Researcher: The target is a FeoA-like domain protein from a Gammaproteobacteria bacterium: MFTGVNERMSSHPLSDTPVGQKVRLVAISGGKQLSRRLLALGLTVGSELEVLHHRGRGVVVAKQGNRVALGKGIAEKIHAVKLD

The starting design is an 82-residue minibinder: SNADEDVLVRLTPGGGVEEVGFYVPPEYLPYVRRIIRRYLRRINAVARGELTPEKLDEILRLMEEMEEEMERLIRELEEAQQ

A model of the two together, with the target as the first chain:
């Protein structure tokens, strides 16, 4: 059983994720083109990352020290659950 | 008709941008390339050295401005085709 099954009930867009919060990606709603581009950056469903900064709906995230800045069009389409 | 205008960049620890991802309809790409190149140069300049919170904010601000300028241009091009 995936630990993420119950977490889907509380999922939220990265654009709404507080700075400093660690999350696991659970869905990408932007289609195959977006998913492929994110995969090239090491970001896929199941990835664990931390939000480092917000401006408006854009975010910067870190995955194992690598940083990616995501514009609002992307950050709104990536859904995540809180990690504790 | 362009819900998938996506901008993302990978930031390096030593500064700079390694990768930029975005999507515009192919017929609009020649028109937006100049905008994209101009903003990437500015983002690269900001991203040098340590990525402080102030730099991250400026990078996102520049990405927001780039998206807005592209949206305006695409909207104008679509209206001219009517």
């Amino acid at each position: 059983m995936f630990t993420g099954v119950n977490e889907r009930m509380s999922s939220h867009p990265l654009s709404d994720t507080p700075v400093g919060q660690k999350v696991r990606l659970v869905a990408i709603s932007g289609g195959k083109q977006l998913s492929r581009r994110l995969l090239a950056l090491g970001l896929t469903v199941g990835s664990e990352l931390e939000v480092l900064h917000h401006r408006g709906r854009g975010v910067v995230v870190a995955k194992q020290g690598n940083r990616v800045a995501l514009g609002k069009g992307i950050a709104e389409k990536i859904h995540a659950v809180k990690l504790d | 008709s362009n819900a998938d205008e996506d901008v993302l960049v990978r930031l390096t620890p030593g500064g700079g941008v390694e990768e930029v991802g975005f999507y515009v309809p192919p017929e609009y790409l020649p028109y937006v390339r100049r905008i994209i190149r101009r903003y990437l140069r500015r983002i690269n300049a900001v991203a040098r050295g340590e990525l402080t919170p102030e730099k991250l904010d400026e990078i996102l601000r520049l990405m927001e401005e780039m998206e807005e300028e592209m949206e305006r241009l695409i909207r104008e091009l679509e209206e001219a085709q009517q």

How does it sit?

Modeller: Its first strand pairs with the target's backbone at Arg67, Ala69 and Gly71, placing binder Leu8 against target Leu41, Leu70 and Ile74. Its second helix covers target His53, Arg55 and Val60. All structures and binding effects here are computed rather than measured. Each variant is compared with the template, the best design so far.

Researcher: Does D6V/R10L bring stronger binding?

Modeller: No, predicted binding is about the same, so the template stays. Binder Val6 still touches target Ile74 and Leu10 still touches target Leu41, but a salt bridge to target Lys77 and a hydrogen bond to target Ala40 disappear. Nonpolar contact may compensate.

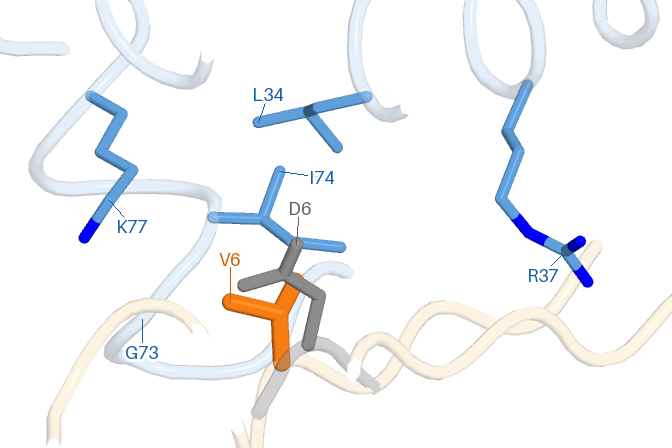
D6V near target Ile74 and Lys77, with the old side chain gray, the new orange and target residues blue. Each close-up shows one of several predicted models, with close polar atoms joined by dashes; the text goes by what most predictions agree on, which may be fewer bonds.

Researcher: How would you classify L8V/E67A?

Modeller: Affinity-enhancing, as predicted, and it becomes the template. On the first strand, Val8 keeps leucine's contacts with target Leu41, Leu70 and Ile74, and valine generally suits strands. On the second helix, Ala67 drops glutamate's faint contact with target Gly71 and Lys72. Either could be responsible.

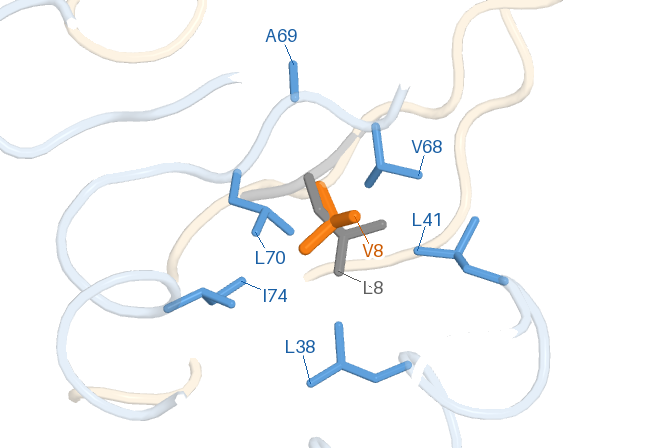
L8V among target Leu41, Leu70 and Ile74.

Researcher: Should A3S/G21P/M63L go into affinity maturation?

Modeller: No, it is predicted to undermine binding. Binder Ser3 stops grazing target Lys77, while Pro21 gains a backbone hydrogen bond to target Arg37. On the helix, Leu63 touches target Ala69 but loses Leu70, perhaps lacking methionine's reach.

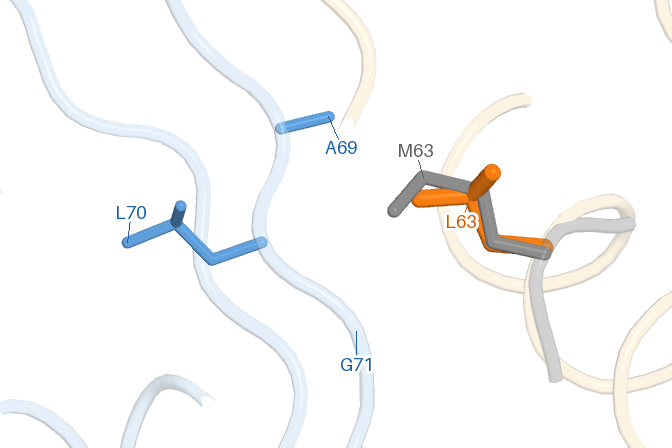
M63L beside target Ala69 and Leu70.

Researcher: Should I worry about A67E?

Modeller: Yes, binding is predicted to worsen. The restored glutamate touches target Gly71 and hydrogen-bonds to Lys72's backbone, but binder Asp6 loses its hold on target Gly71 and Gly73. Alanine may help by leaving room for Asp6.

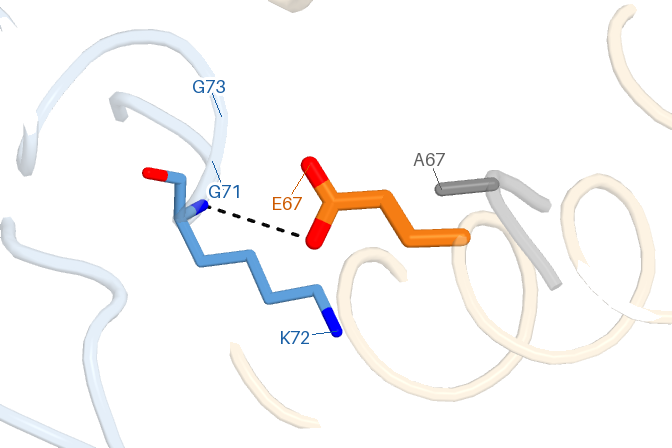
A67E beside target Gly71, Lys72 and Gly73.

Researcher: Does V8N/L11A make a better binder?

Modeller: No, a far worse one in the prediction. Polar Asn8 only brushes target Leu41, leaving the hydrophobic patch valine covered. Binder Ala11 loses leucine's packing and backbone bond with target Arg67. Both plausibly loosen the strand.

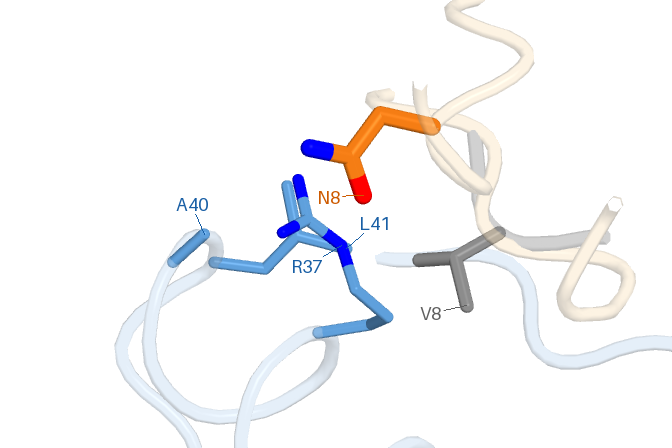
V8N near target Arg37, Ala40 and Leu41, with the old binder overlaid on the new pose.

Researcher: Does V9A/V20T/D57G strengthen binding?

Modeller: No, predicted binding weakens sharply, and no reliable pose emerges. In the template, binder Val9 pairs with target Ala69, Val20 has no steady contact, and Asp57 bonds to target His53 and Arg55. Glycine removes that carboxylate and may destabilize the helix, but its share is unknown.

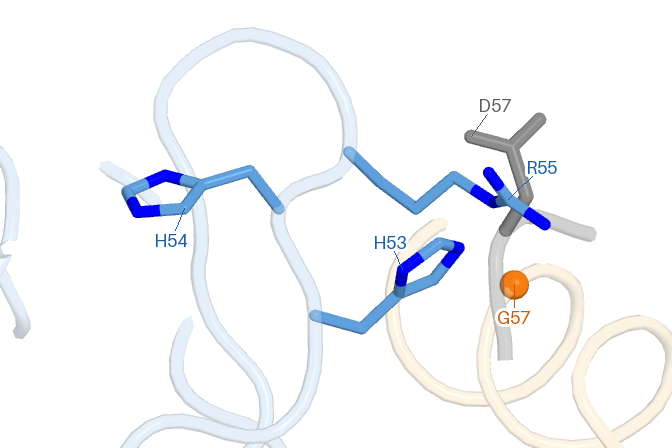
D57G near target His53 and Arg55.

Researcher: Which class does V8E/L56S fall into?

Modeller: Affinity-reducing, by prediction. Binder Glu8 keeps valine's contacts and adds a salt bridge to target Arg37, while Ser56 still touches target His53 and Val60. Putting polar groups against nonpolar surfaces probably costs more than the bridge returns.

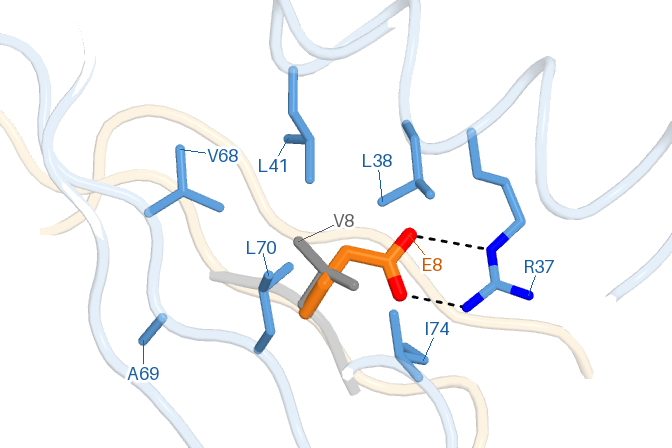
V8E among target Arg37, Leu41, Leu70 and Ile74.

Researcher: Is A3S/G21A/L56T worth taking into maturation?

Modeller: No, modelled binding drops greatly. The pose shifts: Ala21, on the binder's second strand, now pairs with target Ala69 and Gly71, the first strand's partners. Binder Thr56 keeps target His53 and Val60, but Ser3 loses target Lys77, and Asp6 loses target Gly71 and Gly73. The shifted pairing seems less favorable.

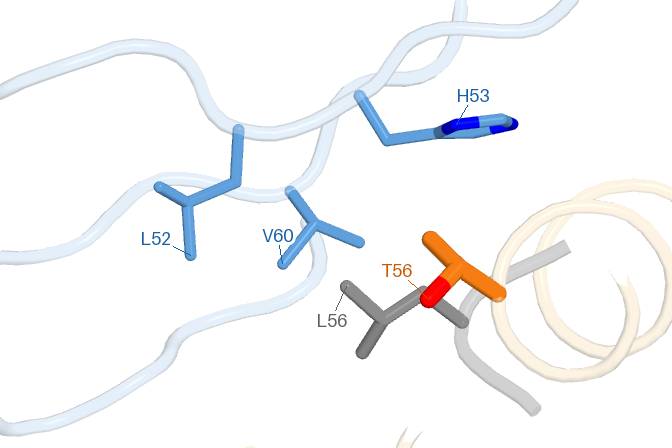
L56T beside target His53 and Val60.

Researcher: Might Y23L wreck binding?

Modeller: No, it is predicted to enhance it, and becomes the template. On the second strand, Tyr23 has no steady contact by this stage, and leucine only grazes target Leu34. The benefit may be indirect: binder Asp6 gains a hydrogen bond to target Ile74's backbone, and Arg10 bonds to target Leu41's backbone and touches Val68.

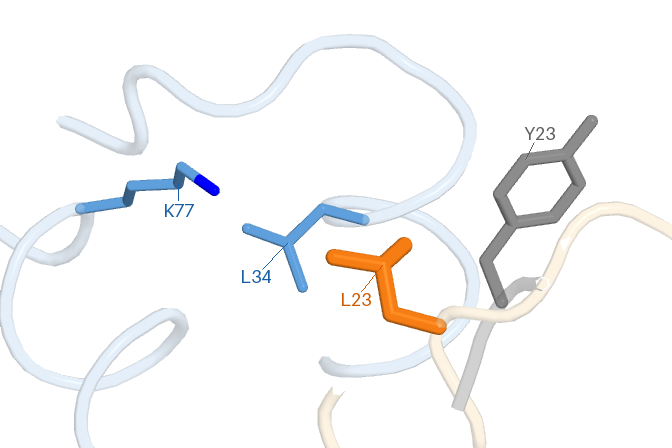
Y23L with target Leu34 and Lys77.

Researcher: Does R10V/E19Y/M63S improve the binder?

Modeller: No, it is predicted to be much worse. Binder Val10 touches target Asn66 and Val68 but cannot supply arginine's hydrogen bond to Leu41. Tyr19 rests on target Leu41 as glutamate does, while little Ser63 loses target Ala69 and Leu70. Both strand and helix seem to lose grip.

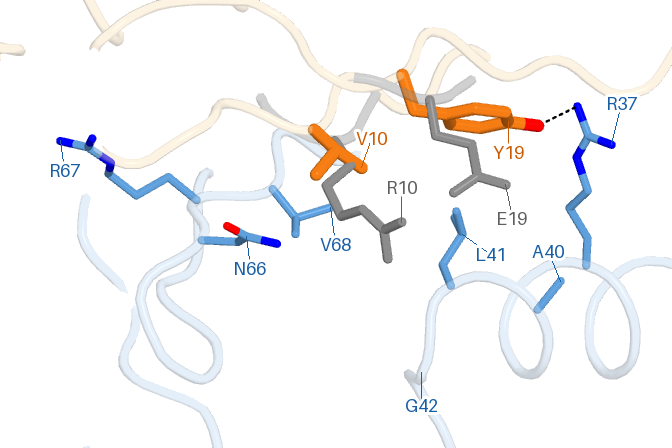
R10V and E19Y around target Leu41, Asn66 and Val68.

Researcher: Does R10H/R34E bind more strongly than the template?

Modeller: No, predicted binding weakens. Binder His10 keeps target Val68 but loses the bond to Leu41's backbone, perhaps being too short. Binder position 34, on the first helix, has no steady contact either way, though its charge reversal could matter.

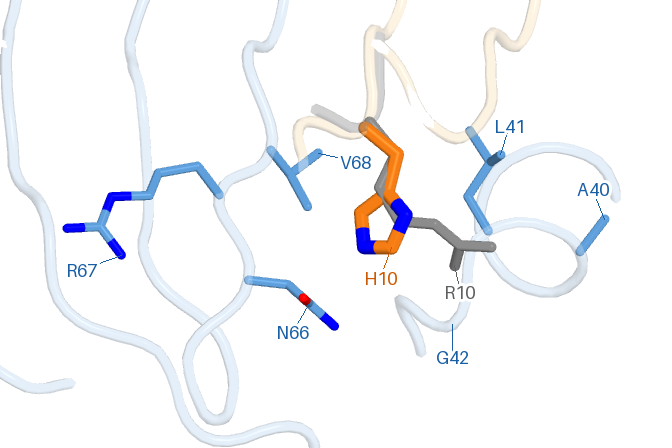
R10H near target Leu41 and Val68.

Researcher: How do you classify D6Q/R10E/V24L?

Modeller: As predicted to reduce affinity. Binder Gln6 loses aspartate's bonds to the backbone of target Gly73 and Ile74. Glu10 touches target Leu41 and Val68 but cannot donate arginine's hydrogen bond, and Leu24 drops a faint contact with target Gln33. The missing bonds are plausible causes.

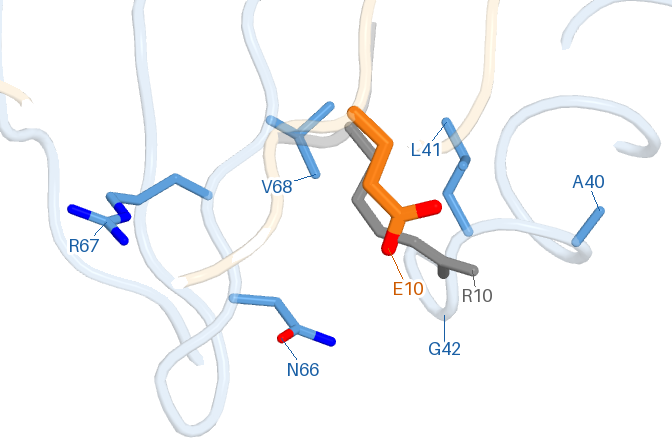
R10E near target Leu41 and Val68.

Researcher: Should V9L go into maturation?

Modeller: It is optional; predicted binding is essentially unaffected, and the template stays. Binder position 9 bonds to target Ala69 through its backbone, which leucine does equally well. Neighboring Arg10 stops touching target Val68, at little apparent cost.

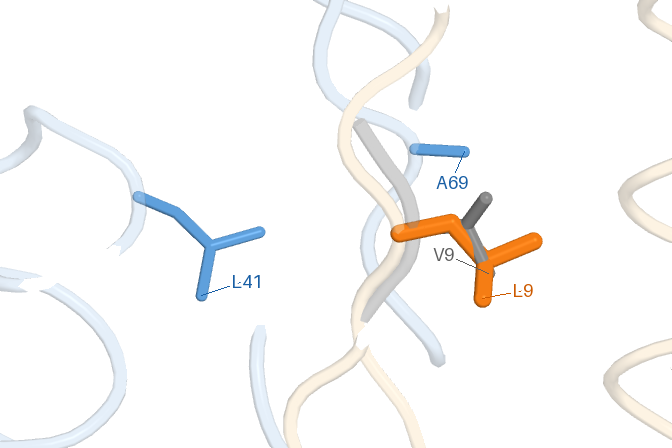
V9L near target Leu41 and Ala69.

Researcher: Is D6A/V8L cause for worry?

Modeller: Yes, binding is expected to worsen. Binder Leu8 covers the same patch as valine, but Ala6 only touches target Ile74. Aspartate's hydrogen bonds vanish, as does binder Arg10's bond to target Leu41. Aspartate probably suits the exposed backbone amides where that target helix begins.

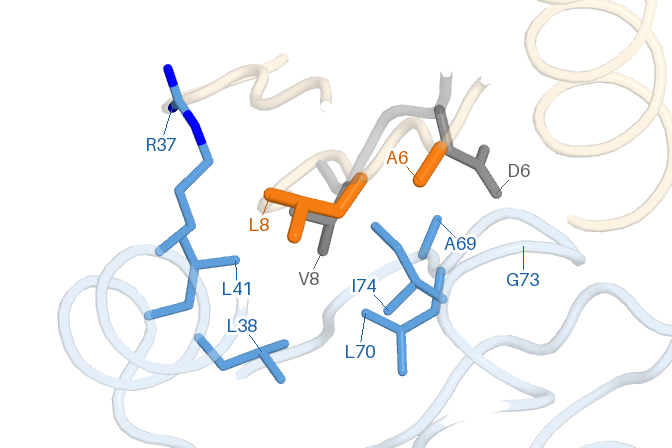
V8L and D6A near target Leu41, Leu70, Gly73 and Ile74.

Researcher: Does L11N/F22Y/L51K make a better binder?

Modeller: No, a far worse one by prediction, with no dependable pose. In the template, binder Leu11 and loop residue Leu51 lie against target Arg67, and Phe22's backbone bonds to target Arg37. Polar replacements may strip the nonpolar support from Arg67's long side chain.

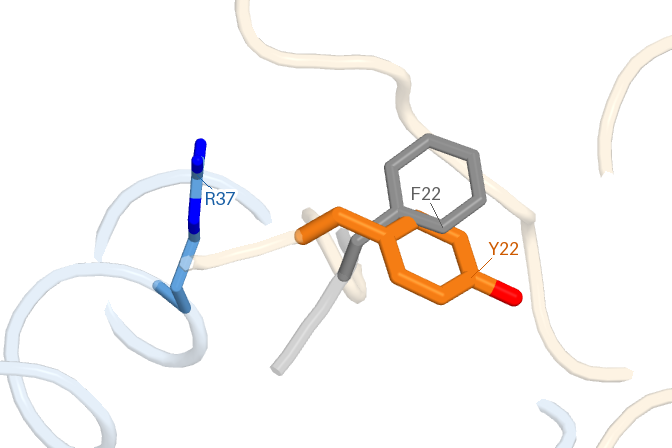
F22Y near target Arg37, with the variant overlaid on the earlier pose.

Researcher: Does L11S/E64T give stronger binding?

Modeller: No, computed binding falls steeply. Binder Ser11 keeps the pairing with target Arg67 and adds a hydrogen bond, but loses leucine's packing. On the helix, Thr64 forfeits the salt bridge to target Lys72. Either loss could matter.

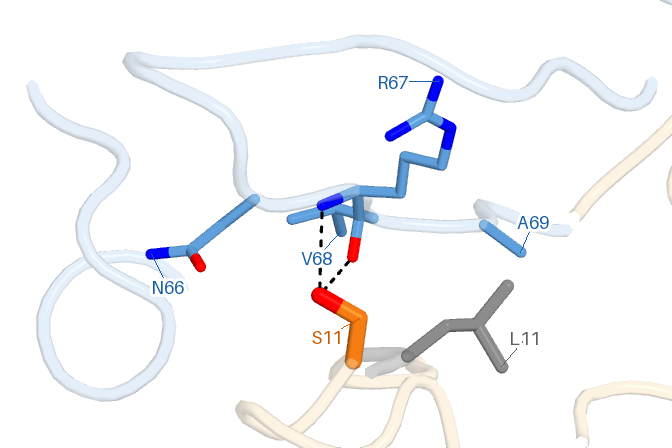
L11S beside target Asn66 and Arg67.

Researcher: How would you classify V9L/V20A/L73K?

Modeller: Affinity-enhancing in the prediction, and it becomes the template. Binder Leu9 still pairs with target Ala69, Ala20 grazes target Leu41 as valine does, and helix position 73 still has no steady contact. The contacts don't explain the gain. V9L alone is neutral, which points to the other replacements or the combination.

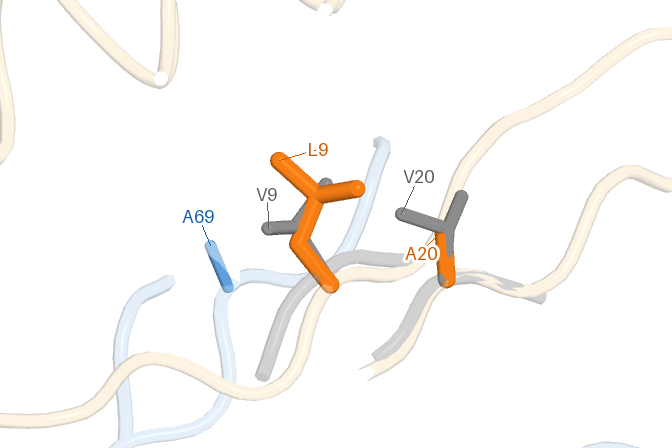
V9L and V20A, shown with target Ala69.

Researcher: Which design is best overall?

Modeller: That one, carrying L8V/V9L/V20A/Y23L/E67A/L73K. It has a confident modelled interface and is predicted to bind far better than the start.

Its sequence is: SNADEDVVLRLTPGGGVEEAGFLVPPEYLPYVRRIIRRYLRRINAVARGELTPEKLDEILRLMEEMAEEMERKIRELEEAQQ

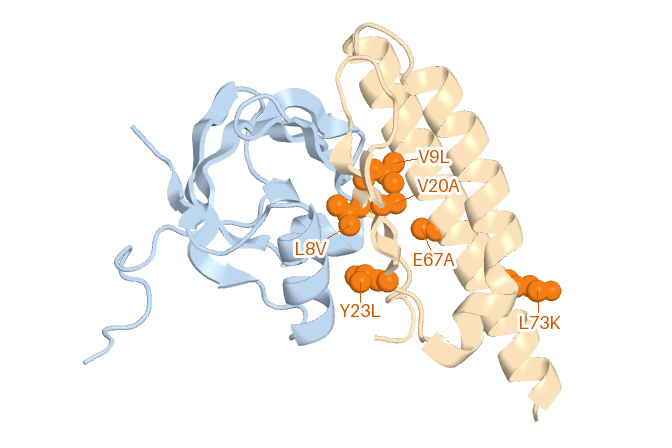
The final complex, with the target pale blue, the binder pale orange and changed side chains as orange spheres.

Researcher: What does this target want from a binder?

Modeller: The predictions favor a strand paired with target Arg67, Ala69 and Gly71. Along it, they favor hydrophobic Val8 against target Leu41, Leu70 and Ile74, Leu11 beside target Arg67, and Asp6 and Arg10 bonding to the target's backbone, though replacing those two together with nonpolar residues is tolerated at the start.

On the helix, they favor nonpolar Leu56 and Leu60 over target Val60, Met63 reaching target Leu70, and acidic Asp57 and Glu64 facing target Arg55 and Lys72. Much of this rests on contacts and combined replacements; Leu23 and small Ala67 have support from single changes.

The predictions argue against polar residues at binder positions 8, 11 and 56, and against glutamate at 67, even where these add a hydrogen bond or salt bridge.